Interviewer: The target is the Gp7 protein: MDLRELKEYLRIDFEEDDILLRSLLLAAEEYLYNAGIKRDYKKSLYSLAIKILVKHWYDNRDCVVAGNVNNKLEYSLNAILTQLRYCGDDNG

The starting nanobody is: EVQLLESGGGEVQPGGSLRLSCAASGFTLSYYNMSWYRQAPGKQREWVSYILSYGLTGYAESVKGRFTISRDNAKNTLYLQMSSLRAEDTAVYYCAKEREGGPPFPGEEDLDVWGQGTLVTVKP

This is the structural model for those sequences.
Amino acid sequence: MDLRELKEYLRIDFEEDDILLRSLLLAAEEYLYNAGIKRDYKKSLYSLAIKILVKHWYDNRDCVVAGNVNNKLEYSLNAILTQLRYCGDDNG
Amino acid sequence: EVQLLESGGGEVQPGGSLRLSCAASGFTLSYYNMSWYRQAPGKQREWVSYILSYGLTGYAESVKGRFTISRDNAKNTLYLQMSSLRAEDTAVYYCAKEREGGPPFPGEEDLDVWGQGTLVTVKP
Repeated sequence: MDLRELKEYLRIDFEEDDILLRSLLLAAEEYLYNAGIKRDYKKSLYSLAIKILVKHWYDNRDCVVAGNVNNKLEYSLNAILTQLRYCGDDNG
Repeated sequence: EVQLLESGGGEVQPGGSLRLSCAASGFTLSYYNMSWYRQAPGKQREWVSYILSYGLTGYAESVKGRFTISRDNAKNTLYLQMSSLRAEDTAVYYCAKEREGGPPFPGEEDLDVWGQGTLVTVKP
């Protein structure tokens, strides 16, 4: 994913957080990879999952919230991850 | 028909500069993590640099501060700017593309498409 594409999703038009955003992108890729989701930017759902993760972490980067998870966000992300795990990887 | 074609190699004096190009065809460069490797005569291929799809870069300790990896997504081309070249930089330089579904940081075993290489010779 191009950093410009991520910044458009976040509605950011400045460059001061570019290093942070790249670090969050890497973390999102690692998070999905460790969850069994192969890296594949040809799939729109993969790009969306990355954007959702990065937006969540970016919007909450200064906040430590134990037990206060956004359930609608978590549910939507899990649905996307389920499709990525089963629909995009059924060849031999 | 996924292909990588390196160019820009040649002979150069110590302290000189070269810019290597790696033209990609058959895939969108910005979807993949890309790497440069090099192989000196009689030695194992060694990692030089990577650029992740969103622009994060890394360098081998031996080239830090002298080499710069970059890309032009509009031209679908990867670059390696080499400066302050030394005799030990003499090698065939390869660009490489990560395999489908690879890890966030690909190792050499995670690279499945390689260019033919371009020779860089730094005169003694």

Designer: All structures and binding effects here are computed rather than measured, so they may be mistaken.

Interviewer: Numbering sequentially along each chain, the first step is N33→Y in the binder's CDR1, where asparagine hydrogen-bonds to target R39. Is it an upgrade for binding?

Designer: No, it's predicted to be a sideways move, so the starting design remains the baseline. Tyrosine only grazes R39, and binder Y31 and S53 lose their hydrogen bonds to it, suggesting these bonds are dispensable.

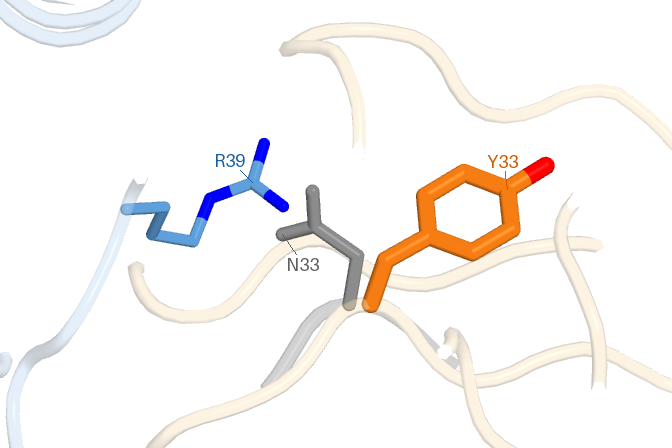
N33→Y beside target R39, with the old side chain gray, the new one orange and target residues blue. Each close-up shows one of several predicted models, with close polar atoms joined by dashes; a bond that most other predictions lack is treated as absent in the text.

Interviewer: Binder Y31 rests against target Y41 and K42, and its backbone bonds to R39. Which direction does affinity move with Y31→D?

Designer: Downward, in the prediction. No reliable pose emerges, but a small, charged aspartate probably cannot replace the ring's packing.

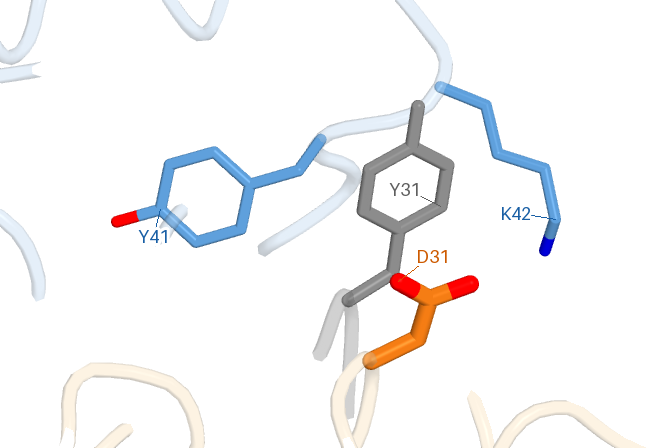
Y31→D with target Y41 and K42.

Interviewer: In CDR3, E100 forms a salt bridge with target K42, close to the like-charged D40. I'm curious whether E100→D holds the target more firmly.

Designer: Yes, more firmly as modelled, and it becomes the baseline. Aspartate keeps both the bridge and the acidic neighbor, so the contacts don't explain why shorter is better.

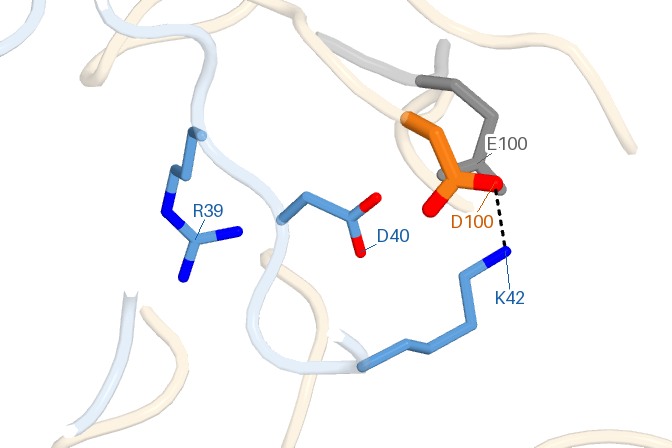
E100→D with target R39, D40 and K42.

Interviewer: S53 in CDR2 hydrogen-bonds to target R39 and the backbone of M1. Could S53→V weaken the interaction?

Designer: Yes, it's expected to. Valine meets target Y41 but has no hydroxyl for those bonds, a plausible cause. Binder Y31 and N33 also lose bonds to R39, while binder P103 gains one and P104 leaves target E29.

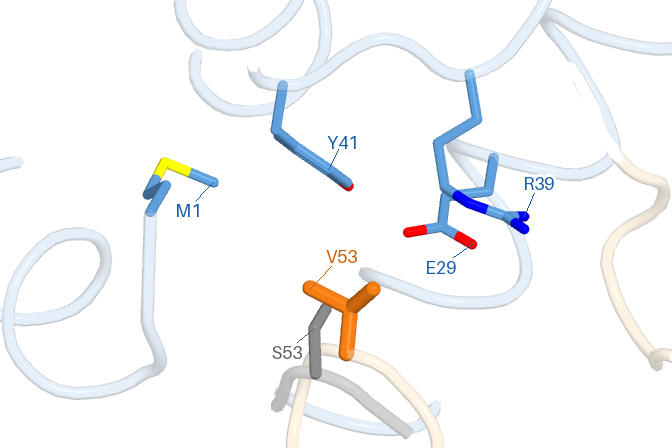
S53→V with target M1, E29, R39 and Y41.

Interviewer: Binder Y32 brushes target R39 and K42, while G101 in CDR3 bonds to R39, backbone to backbone. Is Y32→E with G101→Y an upgrade?

Designer: No, it's a large predicted downgrade, with no dependable pose. A ring may not fit where glycine approaches so closely, but either change could be responsible.

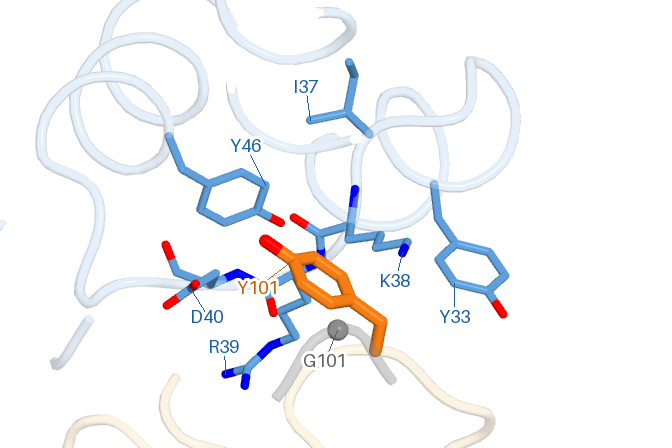
G101→Y overlaid on the earlier pose, near target Y33, K38, R39 and D40.

Interviewer: Y54 in CDR2 lies against target R22, L25 and L26, with a backbone hydrogen bond to R22. Where does Y54→E take affinity?

Designer: Downward, by the prediction. Its placement is uncertain, but a carboxylate probably suits those helical leucines poorly.

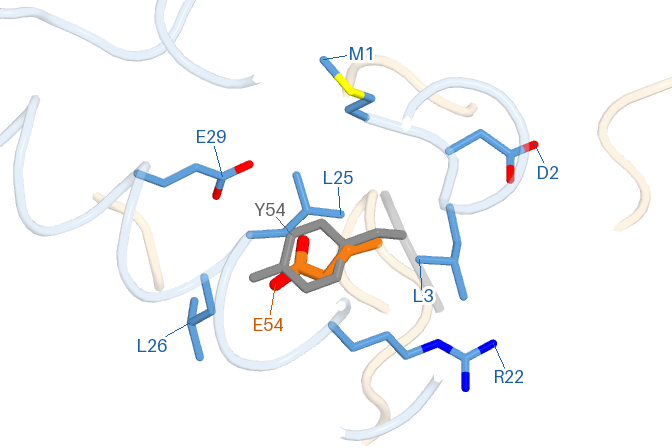
Y54→E with target R22, L25, L26 and E29.

Interviewer: Nearby, binder L56 just reaches target R22. I'd appreciate your insight: does L56→K give a firmer hold?

Designer: No, a looser one is predicted, without a trustworthy pose. Lysine's positive charge may be unwelcome beside arginine.

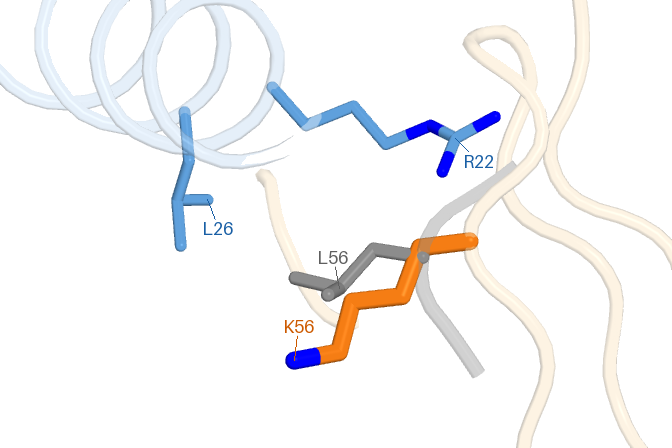
L56→K with target R22 and L26.

Interviewer: Binder Y31 contacts target R39, Y41 and K42, and binder D100 pairs with K42. Could Y31→R with D100→I weaken binding?

Designer: Yes, the predicted weakening is severe. No clear pose results, though adding positive charge near K42 while removing its acidic partner could explain it.

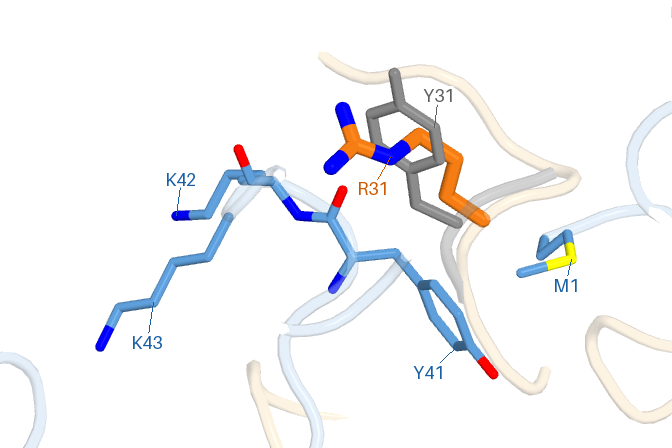
Y31→R overlaid on the earlier pose, near target M1, Y41, K42 and K43.

Interviewer: Close to that D100 salt bridge, binder G102 skims target Y33 and R39. Is D100→A with G102→N an upgrade?

Designer: No, it's a steep computed downgrade, and the pose is unresolved. Losing the bridge or glycine's flexibility might matter; this step cannot separate them.

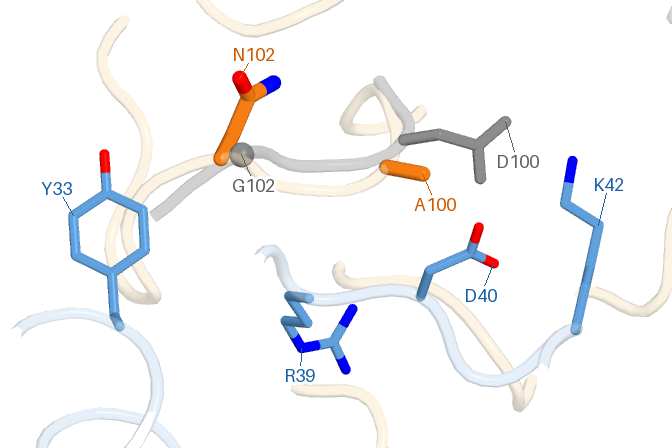
D100→A and G102→N overlaid on the earlier pose, near target Y33, R39, D40 and K42.

Interviewer: In CDR2, L52 has no consistent target contact, and G55 only grazes target R22. Which way does affinity move with L52→Y and G55→D?

Designer: Upward, as predicted, and both join the baseline. Tyrosine settles against target L26, while binder Y54 trades L26 for packing and a hydrogen bond with target E29. Aspartate only grazes R22 too, though their opposite charges may attract. Both changes could contribute.

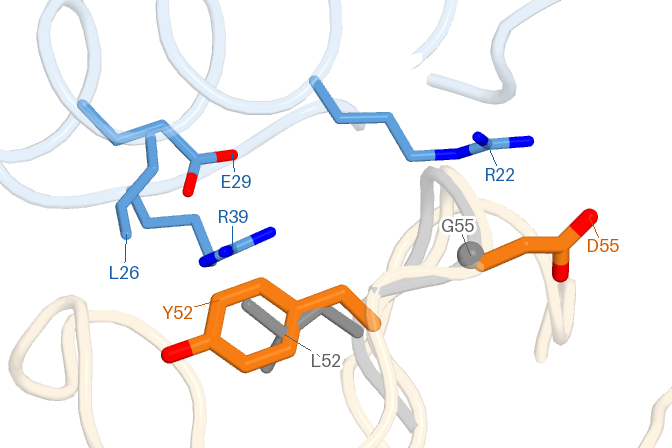
L52→Y and G55→D with target R22, L26, E29 and R39.

Interviewer: F105 in CDR3 has no stable target contact in this baseline. I wonder whether F105→Y leaves the target more firmly bound.

Designer: Yes, firmer binding is predicted, and the change carries forward. Tyrosine sits against target L26. Its hydroxyl may favor a ring position that covers the leucine.

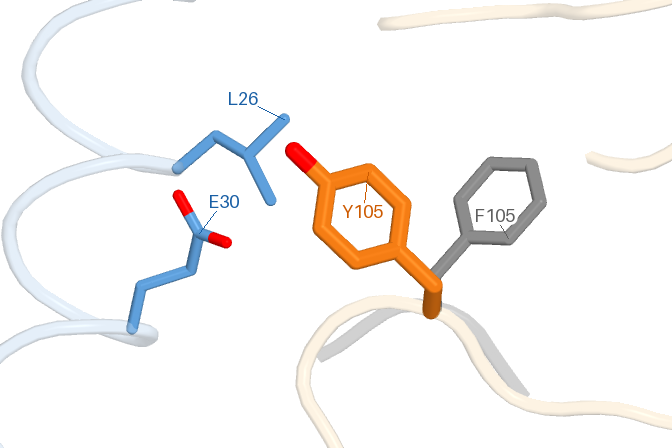
F105→Y with target L26 and E30.

Interviewer: Binder Y54 now nestles among target D2, R22, L25 and E29, hydrogen-bonding to R22 and E29. Could Y54→D weaken the interaction?

Designer: Yes, it's expected to weaken sharply, with no convincing pose. As with glutamate, the ring's packing is presumably lost, and D2 and E29 may repel the acid.

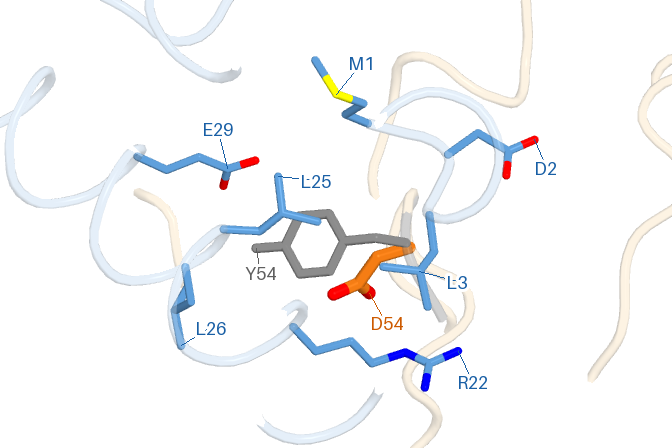
Y54→D with target D2, R22, L25 and E29.

Interviewer: Back in CDR1, Y32 makes only glancing contact with target K42. Is Y32→T an upgrade?

Designer: No, it's a major predicted downgrade. Threonine makes no lasting contact, but so small a loss doesn't explain the drop. Perhaps the ring supports the loop's shape.

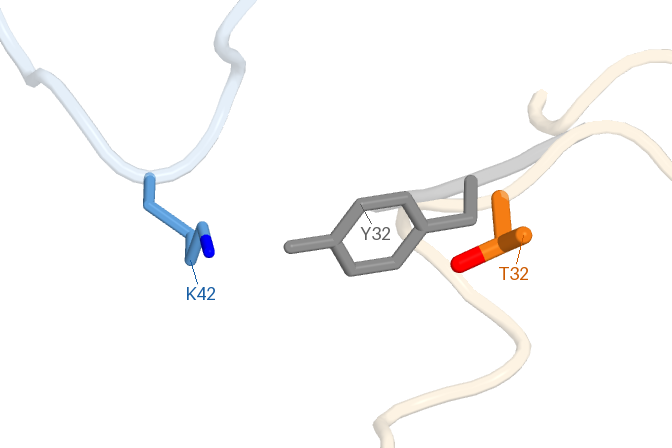
Y32→T with target K42.

Interviewer: Binder D55 is at the edge of contact with target R22. Which direction does D55→S send affinity?

Designer: Far downward, as computed. Serine still brushes R22, but binder Y54 loses its packing with target D2. Aspartate may help through charge attraction or by positioning the loop.

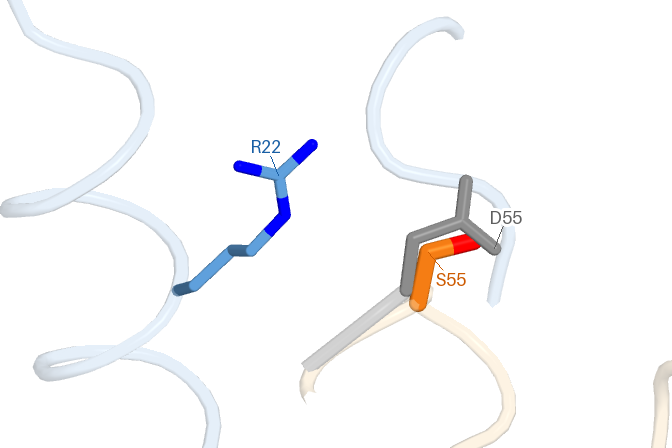
D55→S with target R22.

Interviewer: Binder L56 now lightly touches target R22 and L26. I'm curious whether L56→V tightens the hold.

Designer: No, the modelled hold is much looser. Valine presses against R22, while binder Y54 shifts from packing with target D2 and R22 to L26, and binder S53 loses its bond to target M1. Branching next to the backbone may distort CDR2.

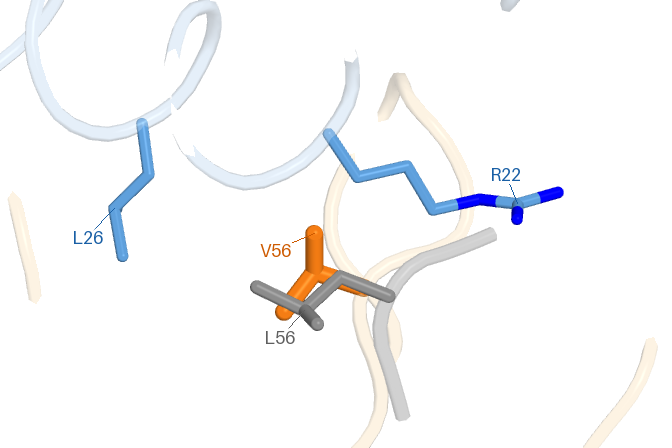
L56→V with target R22 and L26.

Interviewer: Binder S53 bonds to target M1's backbone, and binder Y105 covers target L26. Could S53→F with Y105→E weaken binding?

Designer: Yes, greatly, according to the prediction. Phenylalanine meets target M1 and Y41, glutamate still reaches L26, and binder P104 gains target E29. However, binder Y31 leaves target Y41, Y54 leaves target D2, and D100 loses its bridge to target K42. The bulkier ring may displace the binder, though the glutamate could also be at fault.

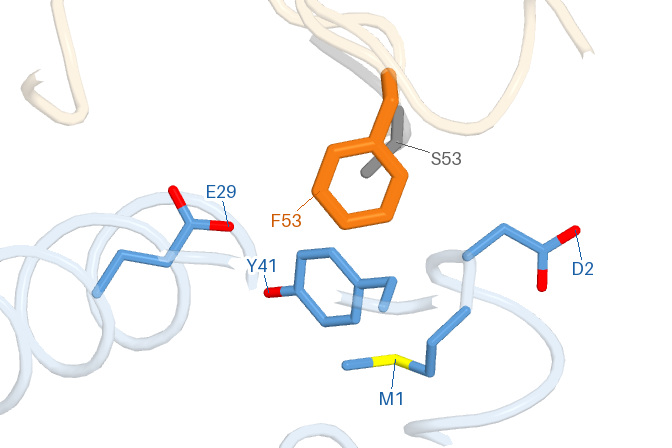
S53→F with target M1, D2, E29 and Y41.

Interviewer: Which design comes out best overall?

Designer: The one carrying E100→D, L52→Y, G55→D and F105→Y. It's predicted to bind far better than the start, with moderate confidence in its interface: EVQLLESGGGEVQPGGSLRLSCAASGFTLSYYNMSWYRQAPGKQREWVSYIYSYDLTGYAESVKGRFTISRDNAKNTLYLQMSSLRAEDTAVYYCAKERDGGPPYPGEEDLDVWGQGTLVTVKP

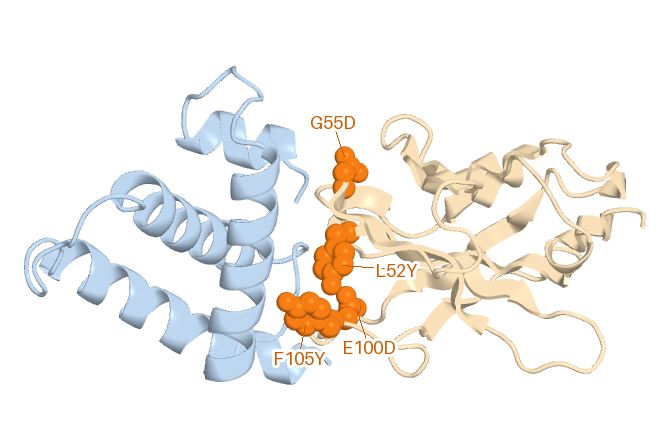
The final complex, with the target pale blue, the binder pale orange and side chains that differ from the start as orange spheres.

Interviewer: So what does this target want from a binder?

Designer: The predictions favor tyrosines along the target's helix: binder Y52 and Y105 over target L26, and binder Y54 against target R22, L25 and E29. Binder P103 and P104 cover target Y33, though neither is varied here.

At the target's loop, they favor binder Y31 against Y41 and K42, with acids facing the positive charges: the short D100 for target K42, and the unvaried E98 for target R39. They also favor keeping the binder's small S53 and G101, which bond to target backbone, and its Y32, D55 and L56, despite their sparse contacts.

On the binder, the predictions argue against acids at 31 or 54, larger hydrophobic side chains at 53, lysine or valine at 56, and probably losing the charge at 100, which happens here only alongside other changes.